The target is the HTH-type transcriptional regulator CmtR, from Actinomycetes.

Target sequence: MDLAILGDPTRRAIFERLARRPSSVGELAESLPITRQAVSQHLRVLRDGGLVVATAQGTRRIYRINPEGLAAIQAYFQQIWDEALTAFQKAADAAATDPGQEHRT

Starting minibinder sequence: SKLEKLFEKLQKKHEKMNFLYEKVLKLLEILEDAEDEDEEEYSEELEELAEYYASQFLELPDEIEEDIPDALKALEEEQKEKEEKKKKR

Here is the predicted structure of the unmutated complex.
């Protein structure tokens, strides 16, 4: 999972705004200080990355947060945490099993 | 101890991450159901919360990435100091 997709502040703002409600390109462009073309390009990146999905509603395309995209973000954080926990446990185990590791008088 | 405090800090951020994930996901579900029921005033408050929690959730990578390297560096320094003292015997 590459969260660099959400490193762009404008793309993050679009994603966060979709948390309020599913929206079209036009609705997002009205609520954010960016052009329709920029919104469309950011949504394409988000959709290709699996973070949003689009459905047809008449002649318009409505975008919404993909719950599987949220799960992928959470899984990425969980992986980082598991790696940190493993490192802490290894350090704690090394400290506990080395009786000469402490200070001597 | 310093190591215990660092671990508690990281554990709190991990708990915060899980809390925010659950809140965003639950609010998205609620808002989707409310859209079908046409309860606009109720939805506005929840929409603001959903956007707020999503913003907080997305800020966590910066917080975690900053804290974890510091904690690992502190662990490595503590182990190196103990090994150096042991070698000087």

Every structure and effect described here is predicted by computation, and none comes from a measurement.

## Candidate 1: L10I and K86R

In the binder, L10 on helix 1 rests against target F88, and K86 on helix 2 forms a salt bridge with target D98. Do L10I and K86R together help or hurt?

Prediction: Neither, so the starting design remains the parent sequence, the one on which further substitutions are made. I10 lies against target W81 instead, and R86 only grazes D98. Trading one aromatic partner for another may be a roughly even exchange.

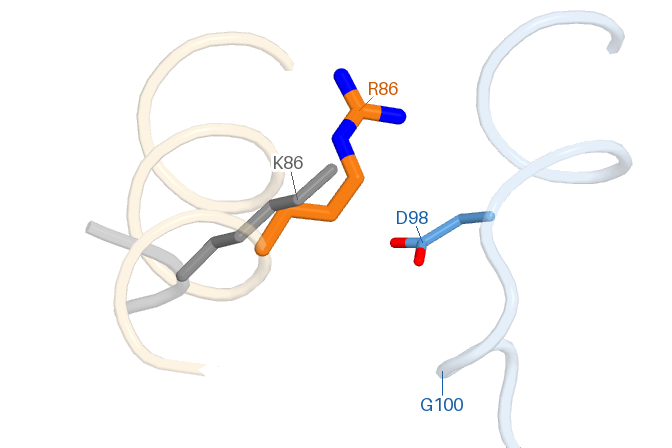
K86R beside target D98 and G100, with the old side chain in gray, the new one in orange and target residues in blue. Throughout, dashed lines are the polar contacts of just the one model drawn; the text counts only contacts that most of the models share.

## Candidate 2: K86R

Binder K86 again starts out paired with target D98. Is K86R alone neutral as far as binding goes?

Prediction: Yes, neutral, and it is not kept. R86 touches D98 without a salt bridge. Elsewhere, binder E35 pairs with target R64, while binder L75 leaves target F88. The original bridge seems dispensable, or easily compensated.

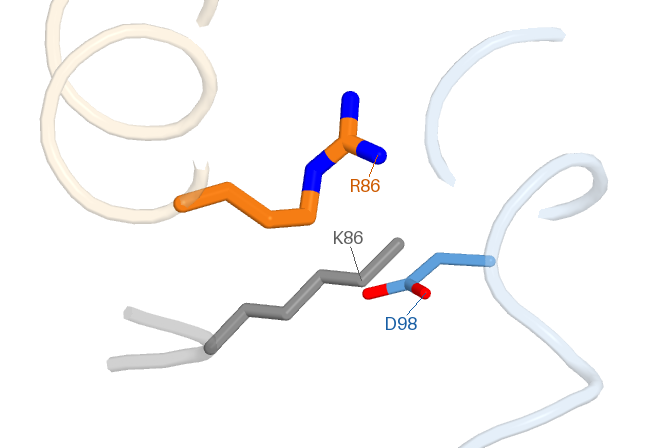
K86R near target D98, with the parent binder superimposed on the new pose.

## Candidate 3: L3Y

Binder L3, near the start of helix 1, contacts target F88. What does L3Y do to predicted affinity?

Prediction: It raises it, and L3Y enters the parent sequence. Y3 itself only brushes F88, so its own contacts do not explain the gain. Farther off, binder L25 meets target L70, and binder E65 touches target I80 and hydrogen-bonds to target Y76. The benefit may come from a shift in how the whole binder sits.

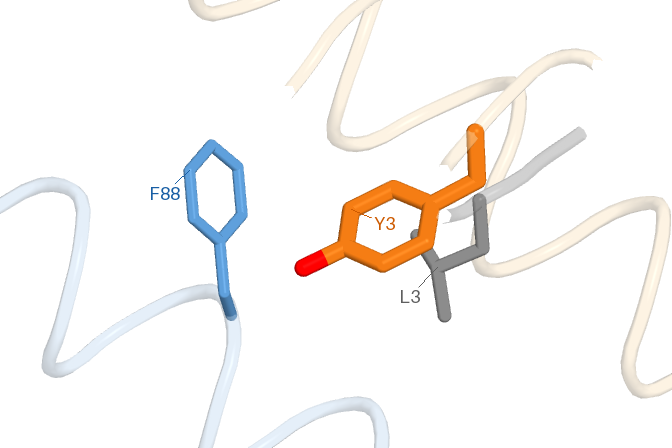
L3Y beside target F88.

## Candidate 4: L28Q

L28 on binder helix 1 lies against target A19 and I65. Would the L28Q variant be preferred over the parent sequence for engaging the target?

Prediction: No; they are expected to bind about equally, and the parent stays. Q28 still touches A19 and hydrogen-bonds to its backbone, but gives up I65. The polar bond plausibly offsets the lost nonpolar contact.

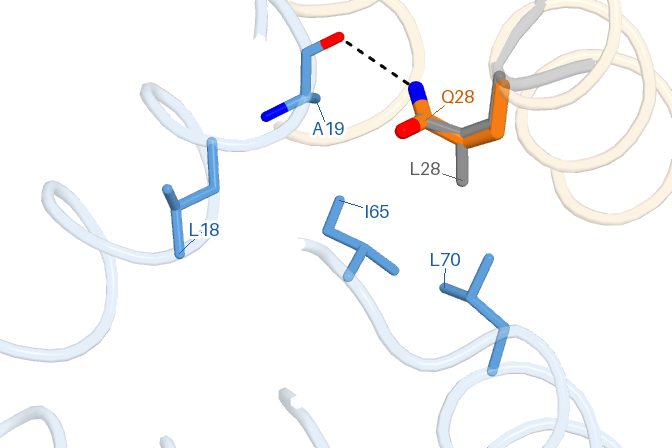
L28Q among target L18, A19, I65 and L70.

## Candidate 5: F7M and L28I

On binder helix 1, F7 contacts target W81, L85 and F88, while L28 contacts target A19 and I65. What are F7M and L28I likely to do to binding?

Prediction: Likely nothing, and neither is kept. M7 holds W81 and F88 but loses L85, and I28 retains both partners. Additional contacts with target R20 and P22 bring no net advantage. Both replacements are hydrophobic, which probably preserves enough of the fit.

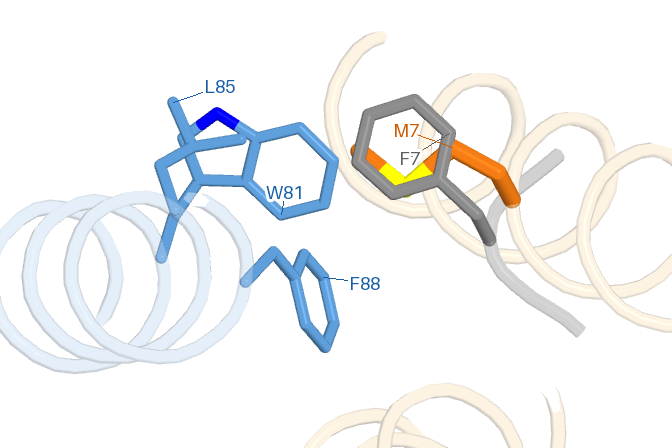
F7M beside target W81, L85 and F88.

## Candidate 6: A54L and S55K

On binder helix 2, A54 only just reaches target E16 and A19, and S55 rests on E16. Does combining A54L with S55K help or hurt?

Prediction: It helps, and both join the parent sequence. L54 fits against target F15, E16 and A19, while K55 touches E16 without a salt bridge. Binder E32 pairs with target R64, although binder V24, L25 and F57 lose contact with target L70. Leucine may fill space that alanine leaves empty, but the substitutions come together, so neither can be credited alone.

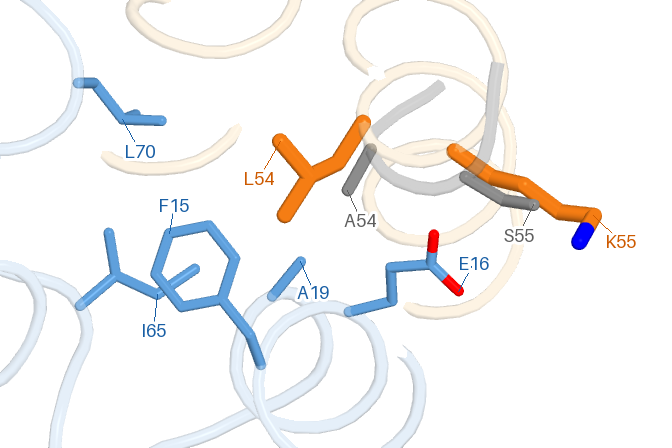
A54L and S55K with target F15, E16, A19, I65 and L70.

## Candidate 7: L75N and E83S

Late in binder helix 2, L75 touches target A91, and E83 sits near the like charge of target D98. Is the pairing of L75N and E83S neutral for binding?

Prediction: Yes, and the parent sequence stands. N75 still touches A91, and S83 has no consistent partner. Removing the acid might ease repulsion, but any benefit is either small or offset by other changes, such as binder E65 leaving target I80.

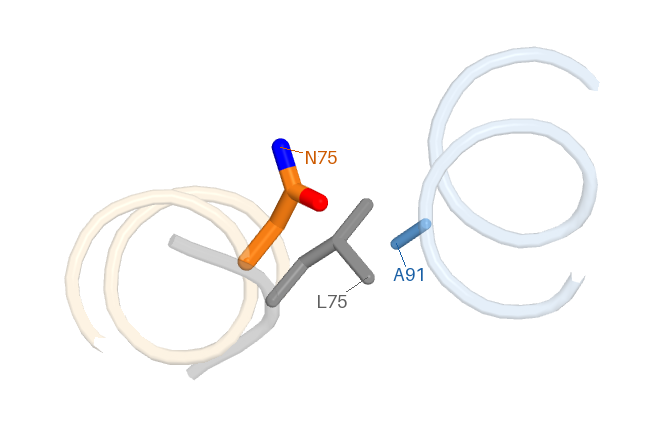
L75N near target A91, with the parent binder superimposed on the new pose.

## Candidate 8: F7L

In the current parent sequence, F7 on helix 1 leans on target L85 and F88. What does F7L do to computed affinity?

Prediction: It leaves it about the same, so F7 stays. L7 keeps F88 and loses L85. As with methionine earlier, a nonaromatic hydrophobic side chain appears to be adequate here.

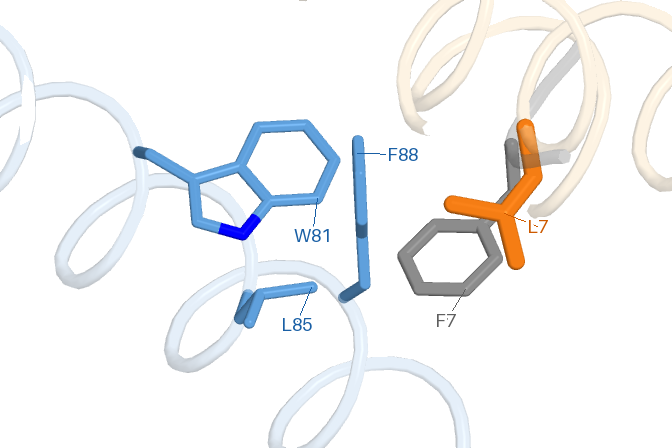
F7L beside target W81, L85 and F88.

## Candidate 9: N18Q

N18 on binder helix 1 hydrogen-bonds to target Q74. Would N18Q be preferred over the parent sequence?

Prediction: No; neither has the edge in modelled binding, and N18 remains. The longer Q18 loses the bond and only skims target Q74 and Q78. That bond may be worth little overall, since water can also satisfy exposed amides.

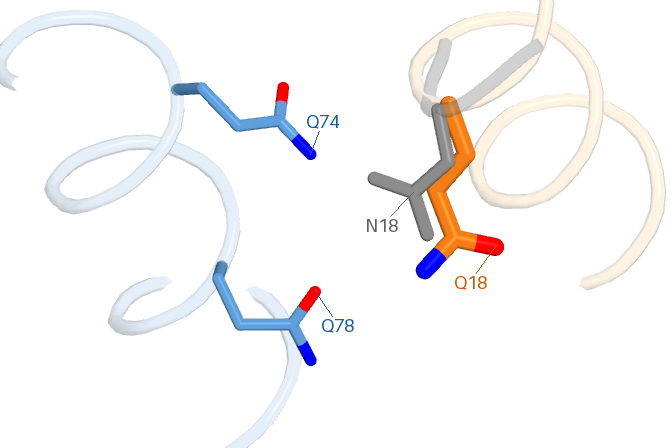
N18Q near target Q74 and Q78.

## Candidate 10: F57G

F57 on binder helix 2 sits against target I73, Q74 and F77. What is F57G likely to do to binding?

Prediction: Likely diminish it greatly, so F57 is retained. The variant cannot be placed reliably on the target, leaving no new contacts to read. Glycine removes the ring from a largely hydrophobic surface and also tends to destabilize helices. Either effect could contribute.

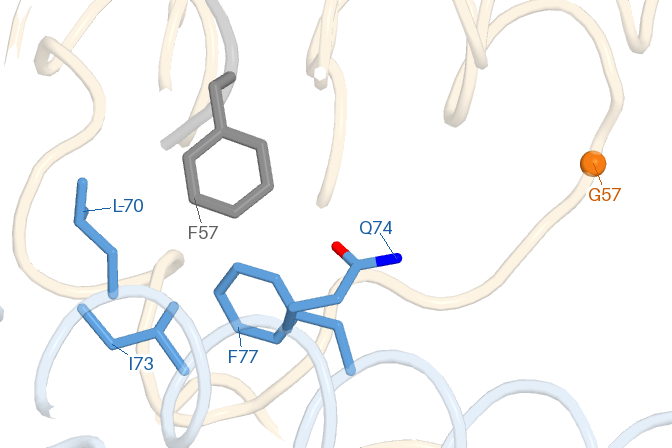
F57G with target L70, I73, Q74 and F77, the variant superimposed on the parent's pose.

## Candidate 11: E83D

E83, toward the end of binder helix 2, lies close to the negatively charged target D98. Does E83D help or hurt?

Prediction: Neither, and it is set aside. D83 is shorter but still places a negative charge near D98. Together with the earlier serine variant, this suggests that position 83 has little influence.

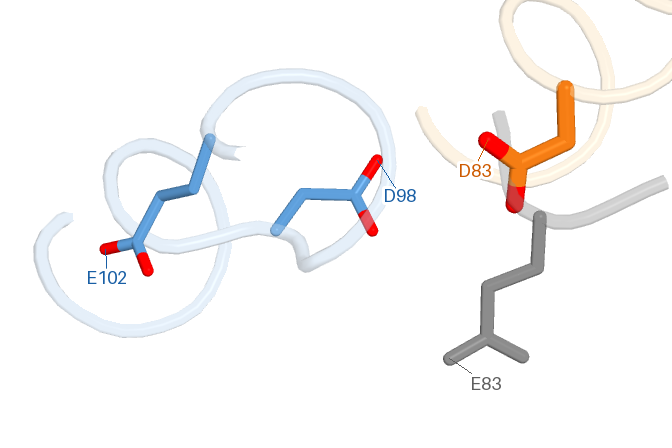
E83D near target D98 and E102.

## Candidate 12: E48P and L58K

On binder helix 2, E48 lightly touches target R20, while L58 nestles among target L6, R12, F15 and I73. Is E48P with L58K a neutral change?

Prediction: No, it is strongly detrimental, and both are discarded. No dependable bound structure emerges. Proline may disrupt the helix, and lysine would bring a positive charge into a mostly nonpolar site beside R12. This candidate cannot separate the two explanations.

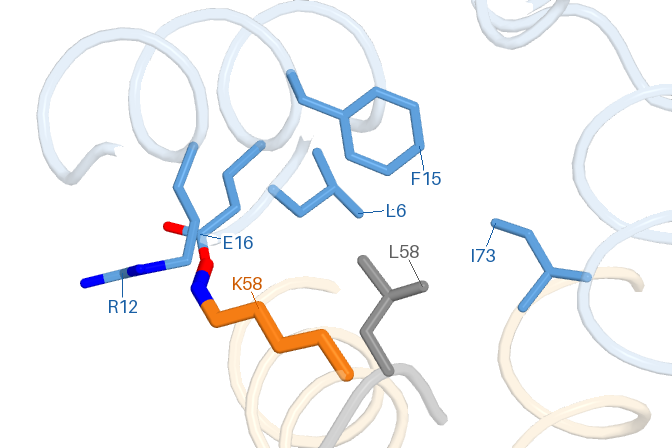
L58K among target L6, R12, F15, E16 and I73.

## Candidate 13: L58I

Binder L58 has the same target neighbours: L6, R12, F15 and I73. What does L58I do to expected affinity?

Prediction: It leaves it essentially alone, and the parent sequence keeps leucine. I58 holds L6, R12 and F15 but loses I73. The site seems to accept a different hydrophobic shape of the same size.

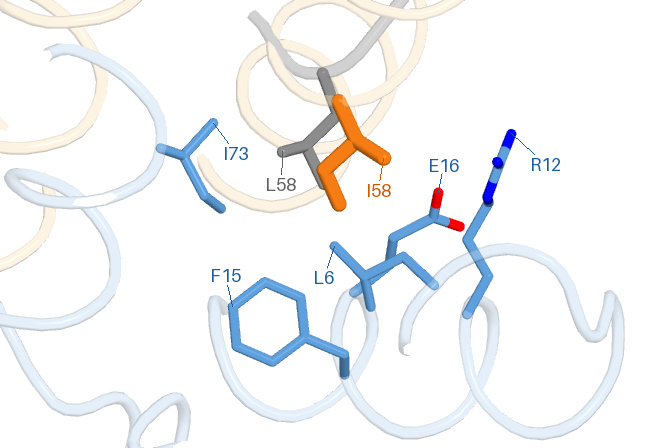
L58I among target L6, R12, F15, E16 and I73.

## Candidate 14: A71F

A71 on binder helix 2 contacts target F88. Would the A71F variant be preferred over the parent sequence?

Prediction: Yes, it is expected to bind better and becomes the parent sequence. F71 reaches target A84 as well as F88. Contacts on binder helix 1 also rearrange: Y3 gains target A91, E4 gains target F88 and F7 gains target W81, while L10 loses both W81 and F88. The larger ring probably covers this nonpolar face more fully, and the rearrangement may contribute too.

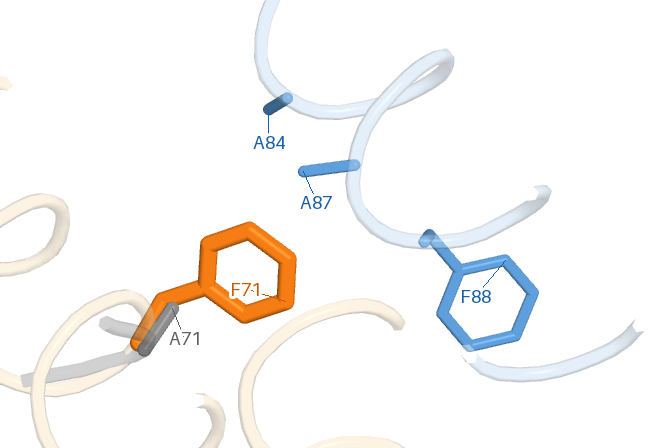
A71F with target A84, A87 and F88, the parent binder superimposed on the new pose.

## Candidate 15: E47Q

E47 on binder helix 2 touches target R20 and forms a salt bridge with target R21. What is E47Q likely to do to binding?

Prediction: Likely nothing, so E47 stays. Q47 maintains the R20 contact but, being uncharged, loses the bridge. An ion pair with this target loop may add little stability.

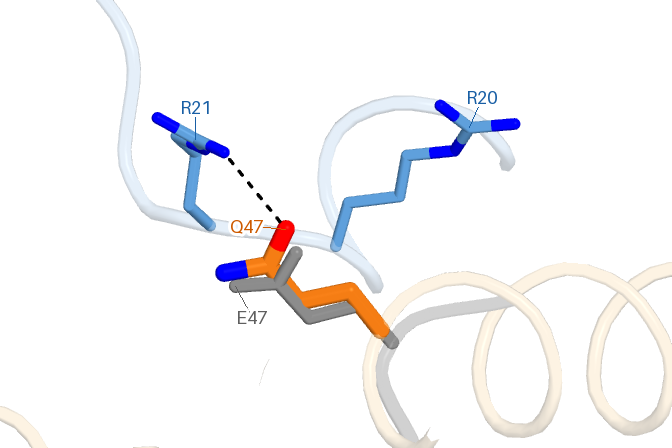
E47Q beside target R20 and R21.

## Candidate 16: E48D

E48 on binder helix 2 makes only glancing contact with target R20. Does E48D help or hurt?

Prediction: Neither, and the parent sequence is unchanged. Binder D48 and E47 both gain salt bridges to R20. Their attraction may be cancelled by the cost of shedding water and restraining flexible side chains.

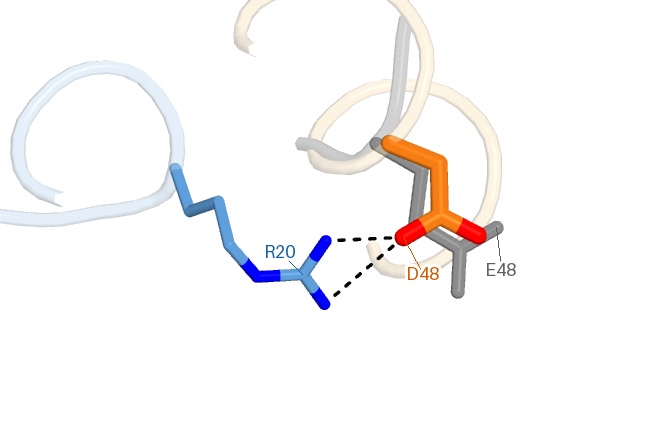
E48D beside target R20.

## Candidate 17: L54R

L54 on binder helix 2 lies against target F15, E16 and A19. Is L54R neutral as far as binding goes?

Prediction: No, it is highly detrimental, and L54 remains. The variant has no trustworthy placement on the target. Although arginine could in principle pair with E16, its long, charged side chain probably fits poorly beside F15 and A19.

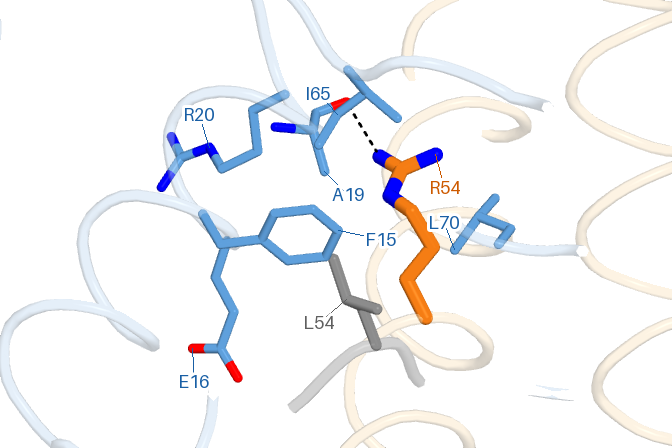
L54R with target F15, E16, A19, R20, I65 and L70.

## Candidate 18: E35D

E35 on binder helix 1 scarcely reaches target P22 and R64. What does E35D do to modelled affinity?

Prediction: It makes no appreciable difference and is not adopted. D35 keeps only a faint contact with P22. Shortening such a peripheral side chain presumably gives up little.

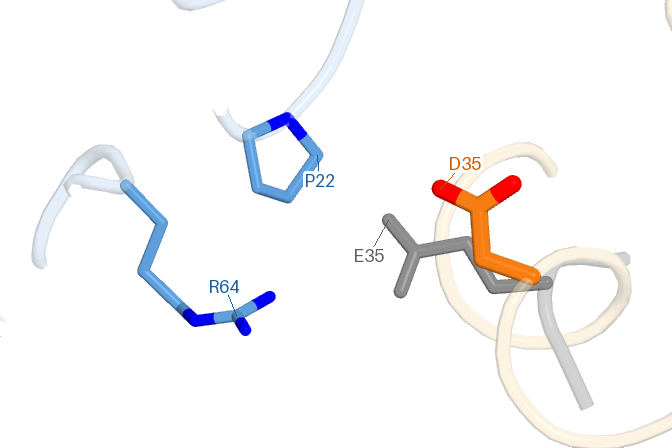
E35D near target P22 and R64.

## Candidate 19: I64E

I64 on binder helix 2 rests against target F77. Would I64E be preferred over the parent sequence?

Prediction: No, the parent is expected to bind far better and is retained. The variant's bound arrangement is too uncertain to interpret. A likely cause is the cost of burying a carboxylate against the nonpolar ring of F77.

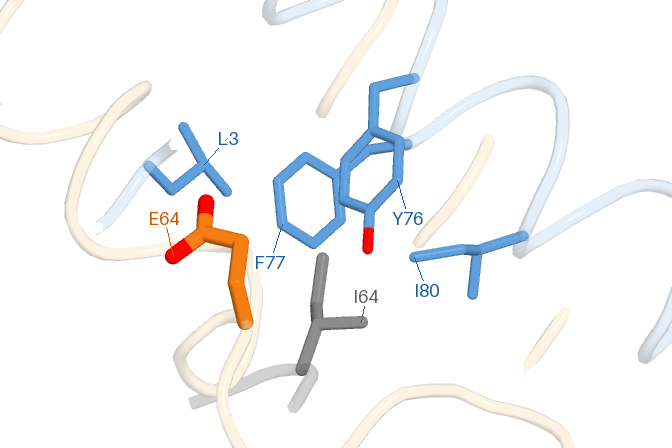
I64E with target L3, Y76, F77 and I80, the variant superimposed on the parent's pose.

## The resulting design

The best design overall is candidate 14, which carries L3Y, A54L, S55K and A71F. It is predicted to bind far better than the starting design, and its interface is modelled with confidence.

Final sequence: SKYEKLFEKLQKKHEKMNFLYEKVLKLLEILEDAEDEDEEEYSEELEELAEYYLKQFLELPDEIEEDIPDFLKALEEEQKEKEEKKKKR

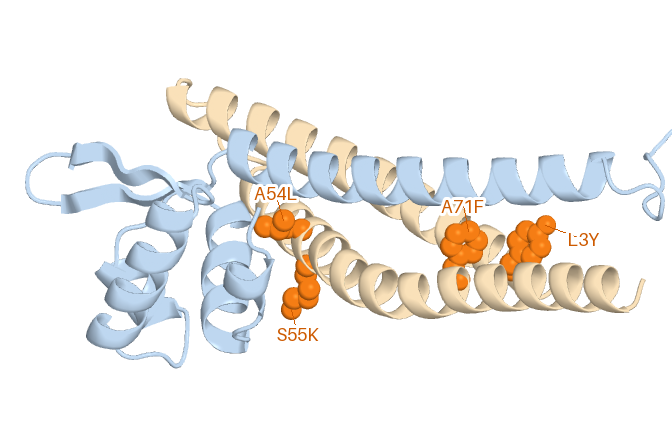
The final complex, with the target in pale blue, the binder in pale orange and the side chains that differ from the start as orange spheres.

## What CmtR wants from a binder

The predictions favor a hydrophobic stripe along binder helix 2. L54 covers target F15 and A19, F57 meets target I73, L58 lies against target L6 and F15, and I64 rests on target F77. These positions appear to need substantial nonpolar side chains, with isoleucine an acceptable alternative at 58.

Around target F88, the predictions favor aromatic residues at binder positions 3 and 71, each beneficial as a single substitution. Binder position 7 is more permissive, accepting leucine and, alongside L28I, methionine. Helix 1 also supplies H14 against target Q78 and W81, and Y21 against target L70, A71 and Q74, though no candidate tests either.

Polar contacts seem to offer less leverage. Losing the hydrogen bond at binder position 18 or the salt bridge at 47 or 86 leaves predicted binding about the same, as does adding a bridge at 48. The bridges from binder E51 to target R17 and R20, and from binder D62 to target R12, remain untested.

The predictions argue against glycine at binder position 57, arginine at 54, glutamate at 64, and proline at 48 combined with lysine at 58. They favor keeping helix 2 intact and its central hydrophobic contacts bulky and uncharged.